Antibody Fv designs against a Parcubacteria SET domain-containing protein

The target was a SET domain-containing protein from the Parcubacteria group.

Target sequence: MSGIIIKKSKINKTGVFADKNFKKGETVLKWKPKQILTKKEISTLPESEKHYVYNSGPNEYVLQNTPERYVNHSCEPNTKVINKSDIAIRDIKKGEEITSDYSTDNATMHFKCNCDNKNCKKDI

Starting Fv, numbered sequentially along each of VH and VL: VH: QVQLQESGPGLVAPSQSLSITCTVSGFSLTKNAVNWVRQPPGKGLEWLGMIDFYGGTNYNSALKSRLSISKDNSKSQVFLKMNSLHTDDTARYYCARDSYKGMDYWGQGTTLTVSS VL: DIVLTQSPASLSASVGETVTITCRASGNVGDQLAWYQQKQGKSPQLLVYSASSLADGVPSRFSGSGSGTQYSLKINSLQPEDFGSYYCQHDYTFVETFGGGTKLEIK

Predicted starting complex, target first:
């Protein structure tokens, strides 16, 4: 996990944090996917694992792994998901929590947003 | 049924290159990652690397300068290449299907002997 | 890289005994720890994934446990077919590693 660290988050129990500076456009983390699942196969997962499913195409879902599964949501994120990677959308300083906008990143999880951002959607 | 089968040269001289092919059936290389693992005679398992379903690769840190993993999805084949062979590379080489449940299917392995 | 240290390196036990094999990680592996069994001359076989989940077809006398950096495989009431080598493995980081192995021999 080069350039990132997993630790306790204010947004959720666990989060991903920058362990170095990142420039806009830099790859912050690359996903480590092992398997694509169908919608039917998702139903056989433990409930806790169903939260980590990312829709990658028609009837194709990636079960996220560490570290990508611990990237928390923010309505004002510092990354976006491109080609199974979290890409900086602005400069990120060491110590910042890495976040993405789940509503635009094809996450299948629905939740109440706990970020303190001014333009927070609250429901995603 | 899911099956993996390795095929390789058997015997190779030092300083040459290794090329091993893993032929898979019963699943698609576009759905599962595949790992390469080796086992020197009388020793434990050593992870070499993997190729995921979109073609991304990760490698053993000590060996990454000498390793290359690639695949041909249409032929259901995964390829392991290792350059600059040394006698310490003598081992049984396995490919294994990866899943969220771990490496759930393994090939029989193929033996590589590096000897002059 | 995360180093997995297995203990003991070898173990002798009788049929019917209960044994425990441990795996210590040099860093947190987030319960992404698996156990593999390898019988002599055979390919490894998955026993446990996600620290404590049994793979399909694995007898209930096997159990995995642990969290963080400390993990164990327990085999209750050993059977003749349980003798062989056991390896822990993690996939928590991009570089995956195996433990050094534990050889379980009949006493």
């Amino acid at each position: 996990m080069s350039g990132i660290i997993i630790k306790k988050s204010k947004i959720n129990k666990t989060g991903v944090f920058a362990d170095k500076n990142f420039k806009k456009g830099e790859t912050v983390l690359k996903w480590k996917p092992k398997q694509i699942l169908t919608k039917k196969e998702i139903s056989t997962l433990p409930e806790s694992e169903k939260h980590y499913v990312y829709n990658s195409g028609p009837n194709e879902y990636v079960l996220q792994n560490t570290p990508e599964r611990y990237v928390n949501h923010s309505c004002e994120p510092n990354t976006k998901v491109i080609n199974k990677s979290d890409i900086a959308i602005r400069d990120i300083k060491k110590g910042e929590e890495i976040t993405s906008d789940y509503s635009t990143d094809n996450a299948t999880m629905h939740f109440k947003c706990n970020c303190d951002n001014k333009n927070c959607k609250k429901d995603i | 049924q899911v099956q993996l089968q390795e095929s390789g040269p058997g015997l190779v001289a030092p300083s040459q290159s290794l090329s091993i092919t893993c032929t898979v059936s019963g699943f698609s290389l576009t759905k599962n990652a595949v790992n390469w693992v080796r086992q020197p005679p009388g020793k434990g398992l050593e992870w070499l690397g993997m190729i995921d379903f979109y073609g991304g690769t990760n490698y053993n840190s000590a060996l990454k300068s000498r390793l290359s993993i690639s695949k041909d999805n249409s032929k259901s084949q995964v390829f392991l290449k290792m350059n600059s062979l040394h006698t310490d590379d003598t081992a049984r080489y396995y490919c294994a299907r990866d899943s969220y449940k771990g490496m759930d299917y393994w090939g029989q392995g193929t033996t590589l002997t590096v000897s002059s | 890289d995360i180093v997995l240290t297995q203990s003991p390196a070898s173990l002798s036990a009788s049929v019917g005994e209960t044994v425990t094999i441990t795996c210590r990680a040099s860093g947190n592996v987030g319960d992404q720890l698996a156990w593999y069994q390898q019988k002599q001359g055979k390919s490894p076989q998955l026993l446990v994934y996600s620290a404590s989940s049994l793979a399909d077809g694995v007898p209930s006398r096997f159990s995995g446990s642990g969290s963080g950096t400390q993990y164990s495989l327990k085999i209750n009431s050993l059977q003749p077919e349980d003798f062989g080598s056991y390896y822990c493995q993690h996939d928590y980081t991009f570089v995956e590693t195996f433990g050094g192995g534990t050889k379980l021999e009949i006493k």

All structures and binding effects described here were computed, and only experiments could confirm them.

Introducing VH K31P gave far looser predicted binding. In CDR-H1, K31 had made a backbone-to-backbone hydrogen bond with the target's I36 and a salt bridge with its E41. With proline, the complex could not be modelled reliably, so there were no new contacts to compare. Proline lacks a backbone NH and restricts the loop's shape, which probably interfered with the pairing to the target's strand. The starting Fv remained the working design.

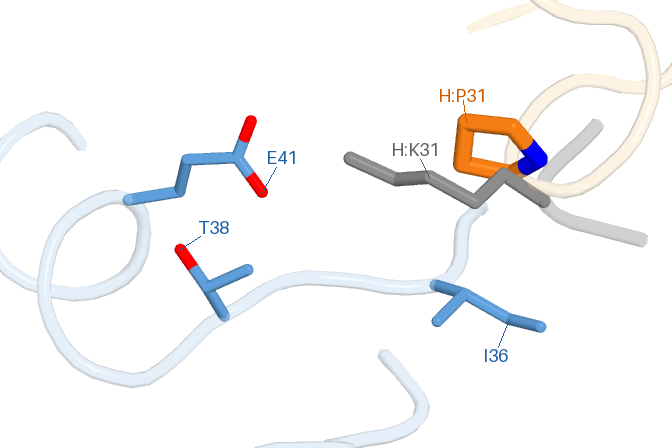
VH K31P near target I36, T38 and E41, with the old side chain in gray, the new one in orange and the target's residues in blue. Only one of the repeated predictions is pictured each time, with dashes for its possible hydrogen bonds; the text goes by what most predictions agree on, which may be fewer bonds.

With VH K31R, the binder was predicted to hold the target more firmly. Arginine preserved the backbone pairing and the salt bridge, and it also packed against the target's I36 and made a further hydrogen bond to that residue's backbone. Its longer reach and broad guanidinium group may have let it engage the strand and the nearby acid together. Although VL E96 stopped packing against the target's K32, R31 entered the working design.

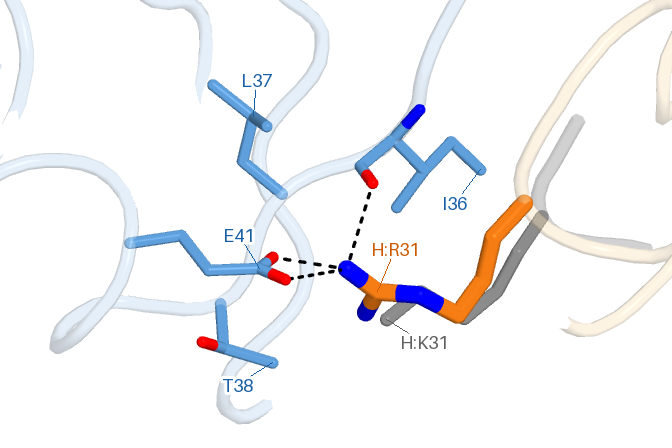
VH K31R with target I36, L37, T38 and E41.

The computed effect of VL T93D/F94Q on binding was favorable. In the working design, these CDR-L3 residues had done little: T93 grazed the target's M1 and K32, and F94 rested against K32. Afterward, D93 made a backbone hydrogen bond to K32, and Q94 bonded to the backbone of the target's K30. Polar side chains plausibly suited this lysine-rich stretch, but the gain could not be assigned to either change alone. Both were carried forward.

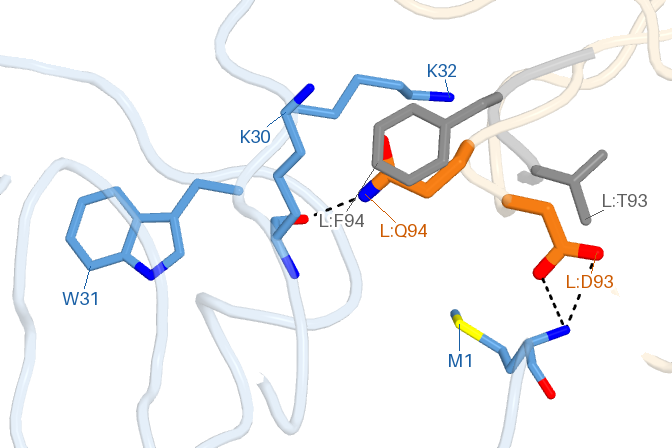
VL T93D/F94Q with target M1, K30, W31 and K32.

Introducing VH Y100D loosened predicted binding. From CDR-H3, the tyrosine had made a backbone hydrogen bond to the target's Q35 and lain against its L45, P46, E49 and L63. Aspartate kept the hydrogen bond but packed only against Q35 and L63. A short, charged side chain was probably a poor cover for this largely nonpolar patch, especially with the acidic E49 nearby. Y100 stayed.

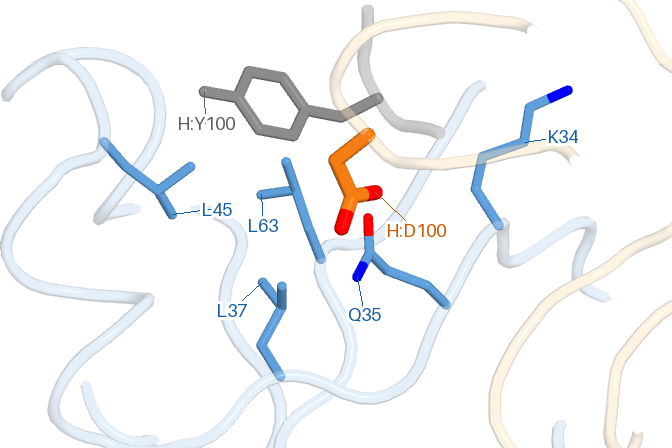
VH Y100D with target K34, Q35, L37, L45 and L63.

With VH S99T, the modelled binder held the target about as firmly as before. This CDR-H3 serine had only brushed the target's K34 and Q35. Threonine, larger by a methyl group, packed against Q35, but the added contact was apparently too minor to matter. The change was not kept.

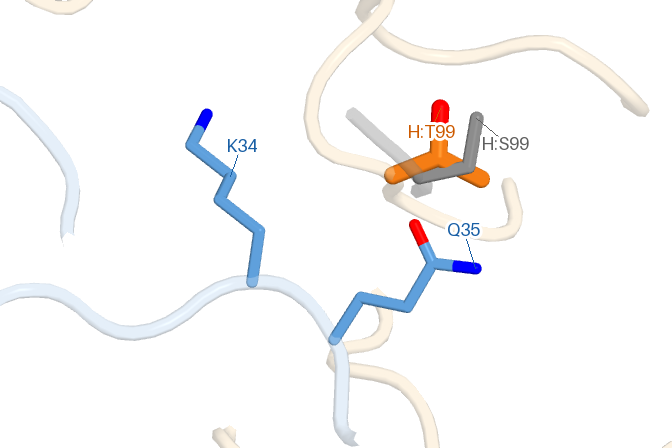
VH S99T with target K34 and Q35.

VH F53V had a favorable effect on predicted binding. In CDR-H2, phenylalanine had touched the target's P33, K34, Q35, I36 and V62, whereas valine reached only P33, Q35 and I36. Its neighbors gained, however: VH D52 packed against the target's K32, VH Y54 met I36, and VH T57 formed a backbone hydrogen bond to K32. Meanwhile, VL D93 lost its hydrogen bond to K32 and VL E96 its salt bridge to the same lysine. The smaller side chain seemed to let CDR-H2 as a whole settle against the target, taking over K32 from CDR-L3. V53 joined the working design.

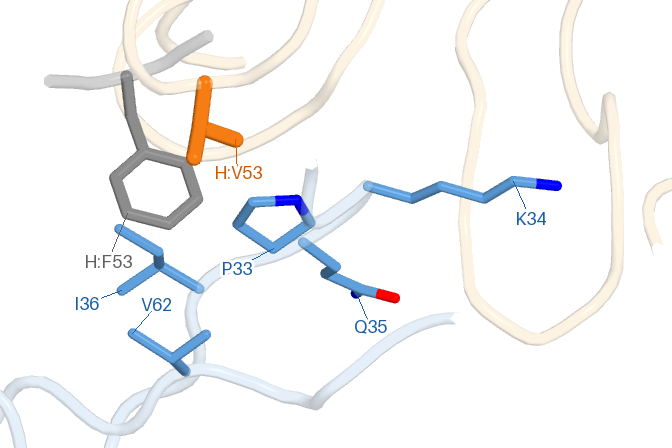
VH F53V with target P33, K34, Q35, I36 and V62.

Introducing VL Y92F/E96L left predicted binding steady. In CDR-L3, Y92 had packed against the target's I6 and T66, with a backbone hydrogen bond to T66, and F92 retained only the I6 contact. E96 had formed a salt bridge with the target's K34, while L96 found no lasting partner. Elsewhere, VL Q94 gained a hydrogen bond to the T66 backbone, and VH V53 drew away from the target's Q35. The new bond may have offset some of the losses. Neither change was retained.

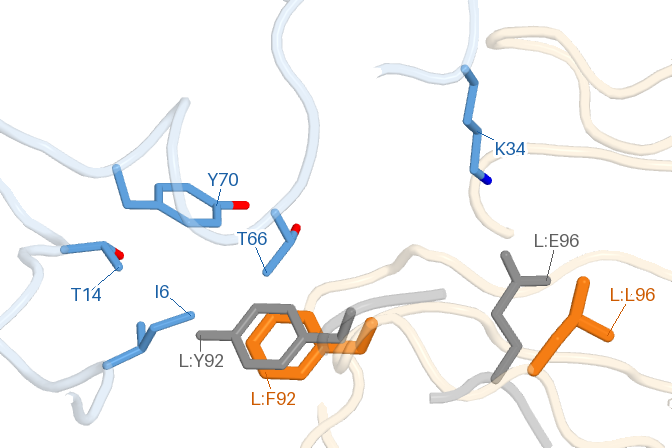
VL Y92F/E96L with target I6, T14, K34, T66 and Y70.

With VL E96F, the binder was expected to hold the target about as firmly. The salt bridge to the target's K34 gave way to packing between the ring and that lysine. K34 had other acidic partners in VH D98 and VL D91, which could explain why this one was dispensable. The working design kept E96.

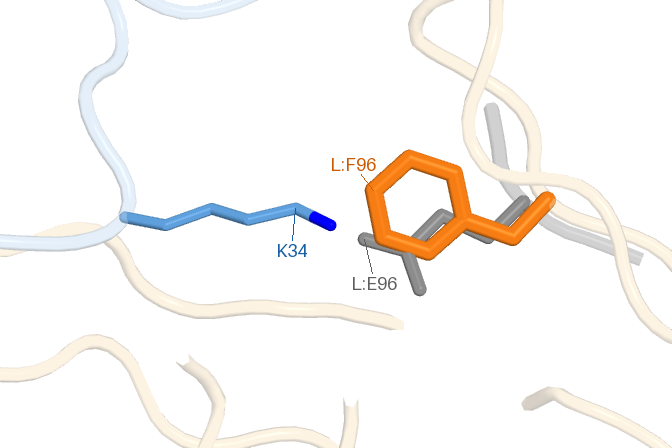
VL E96F with target K34.

The computed effect of VH R31S/V53F was strongly unfavorable. Serine maintained the backbone pairing with the target's I36 but lost arginine's packing, its extra hydrogen bond and its salt bridge to the target's E41. Phenylalanine restored the earlier arrangement around CDR-H2: it touched the target's K34 and V62 again, VH D52, Y54 and T57 gave up their newer contacts, and K32 returned to VL D93 and E96. Since valine had already outperformed phenylalanine, the reversal probably explained part of the drop, but serine's share was not isolated. Both changes were dropped.

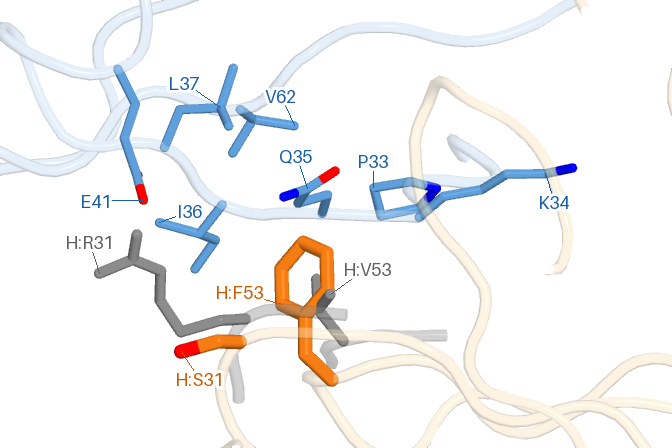
VH R31S/V53F with target P33, K34, Q35, I36, L37, E41 and V62.

Introducing VL Y92F alone gave steady predicted binding. Phenylalanine kept the packing against the target's I6 and the backbone hydrogen bond to T66, while its other packing contact moved from T66 to the target's Y70. The tyrosine hydroxyl therefore appeared to contribute little. Y92 was left in place.

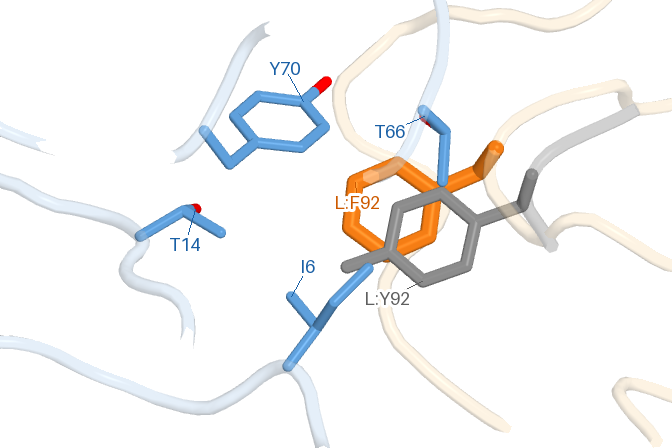
VL Y92F with target I6, T14, T66 and Y70.

With VH D98H/Y100H, the binder's predicted hold on the target was about the same. H98 still packed against the target's K34 but lacked the salt bridge. H100 kept the backbone hydrogen bond to the target's Q35 and added another bond to that residue, while its packing shrank to L45. Farther away, VH R31 switched its salt bridge from the target's E41 to E60, VH M50 met K34, and VH Y54 met W31. VH V53 lost its contact with Q35, and VL Q32 its hydrogen bond to the target's T66. These gains and losses may have balanced, and unlike aspartate, histidine still offered a ring at VH position 100. The pair was not adopted.

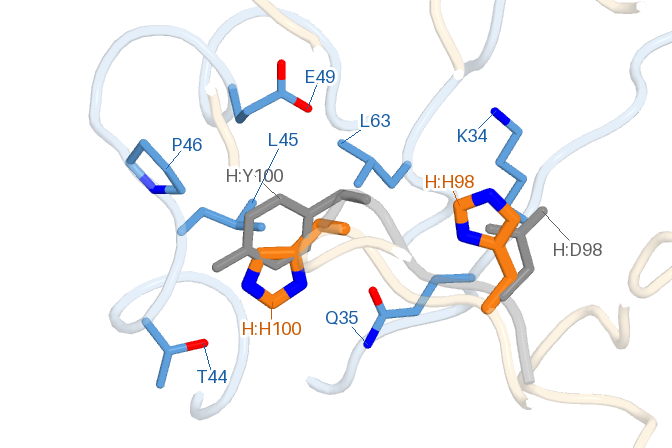
VH D98H/Y100H with target K34, Q35, T44, L45, P46, E49 and L63.

VL G30D had essentially no effect on predicted binding. The CDR-L1 glycine had made no consistent contact, and aspartate reached out to hydrogen-bond with the target's Y70. Such a bond may have gained little over the bonds both groups could make with water. G30 remained.

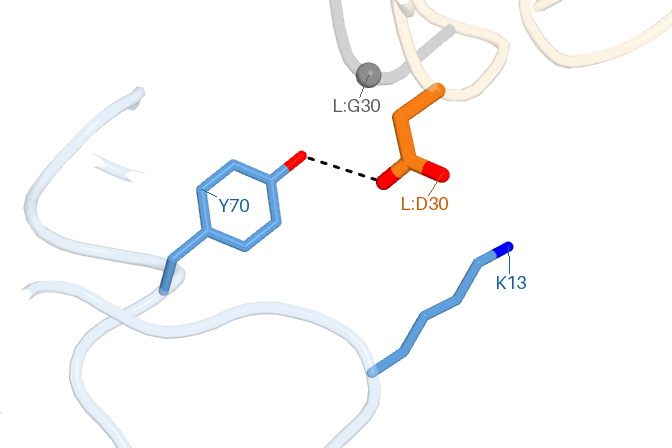
VL G30D with target K13 and Y70.

Introducing VH N32Y also left modelled binding steady. The CDR-H1 asparagine had made only glancing contact with the target's K34 and Q35. Tyrosine packed against Q35, but neighboring VH R31 lost its salt bridge to the target's E41, possibly cancelling any benefit. The working design was unchanged.

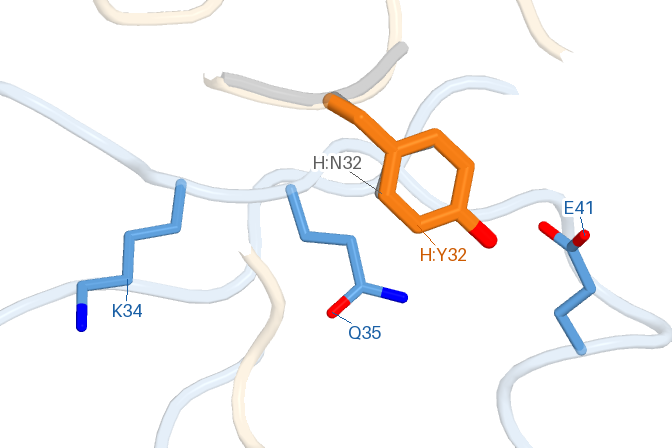
VH N32Y with target K34, Q35 and E41.

With VH R31G/Y54L, the binder was predicted to hold the target about as firmly as before. Glycine kept only the backbone pairing with the target's I36. In CDR-H2, leucine packed against the target's P33 and K84, as tyrosine had, but missed I36. VL Q94 also lost contact with the target's P67, and VL E96 lost its salt bridge to K34. The contacts did not explain why these losses were tolerated. The result did show that arginine was not indispensable, at least alongside L54. Neither change was carried forward.

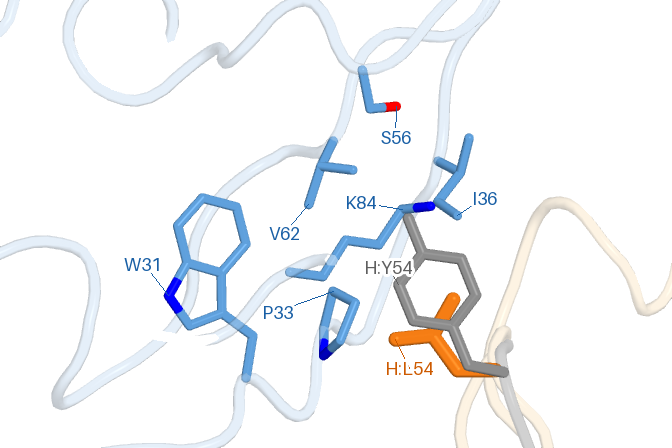
VH Y54L with target W31, P33, I36, S56, V62 and K84.

The best design overall combined VH K31R/F53V with VL T93D/F94Q. It had a confidently modelled interface and was predicted to bind far better than the starting Fv.

Final sequence: VH: QVQLQESGPGLVAPSQSLSITCTVSGFSLTRNAVNWVRQPPGKGLEWLGMIDVYGGTNYNSALKSRLSISKDNSKSQVFLKMNSLHTDDTARYYCARDSYKGMDYWGQGTTLTVSS VL: DIVLTQSPASLSASVGETVTITCRASGNVGDQLAWYQQKQGKSPQLLVYSASSLADGVPSRFSGSGSGTQYSLKINSLQPEDFGSYYCQHDYDQVETFGGGTKLEIK

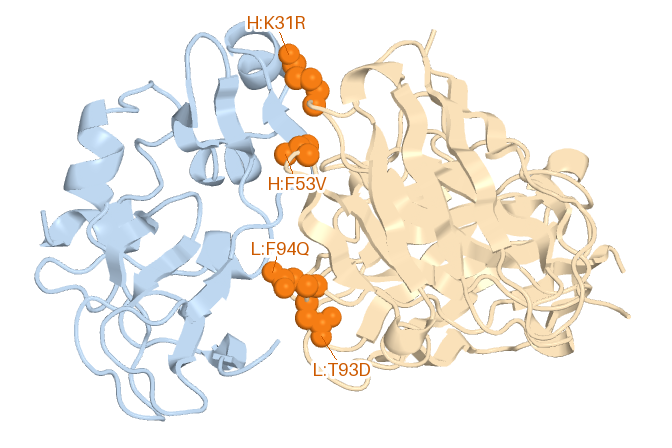
The whole final complex, with the target in pale blue, the binder in pale orange and the side chains that differ from the start as orange spheres.

The predictions favored a binder built around the target's K32 to I36 stretch, held by backbone hydrogen bonds from VH R31, A33, T57 and Y100. At VH position 31, they favored a residue able to pair with the I36 backbone, with arginine improving on lysine. At VH position 53, valine was preferred to phenylalanine, apparently because it let the rest of CDR-H2 close in. VH position 100 seemed to need a ring against the patch around the target's L45, with tyrosine retained and histidine tolerated alongside H98.

The target's K34 sat among VH D98, VL D91 and VL E96, although designs lacking D98 or E96 held their predicted binding. In CDR-L3, the polar D93/Q94 pair was favored, and either tyrosine or phenylalanine served at position 92. Added contacts from VH positions 32 and 99 or VL position 30 brought no clear gain. The changes to avoid, by these predictions, were proline at VH 31, aspartate at VH 100 and a return to phenylalanine at VH 53, particularly together with serine at VH 31.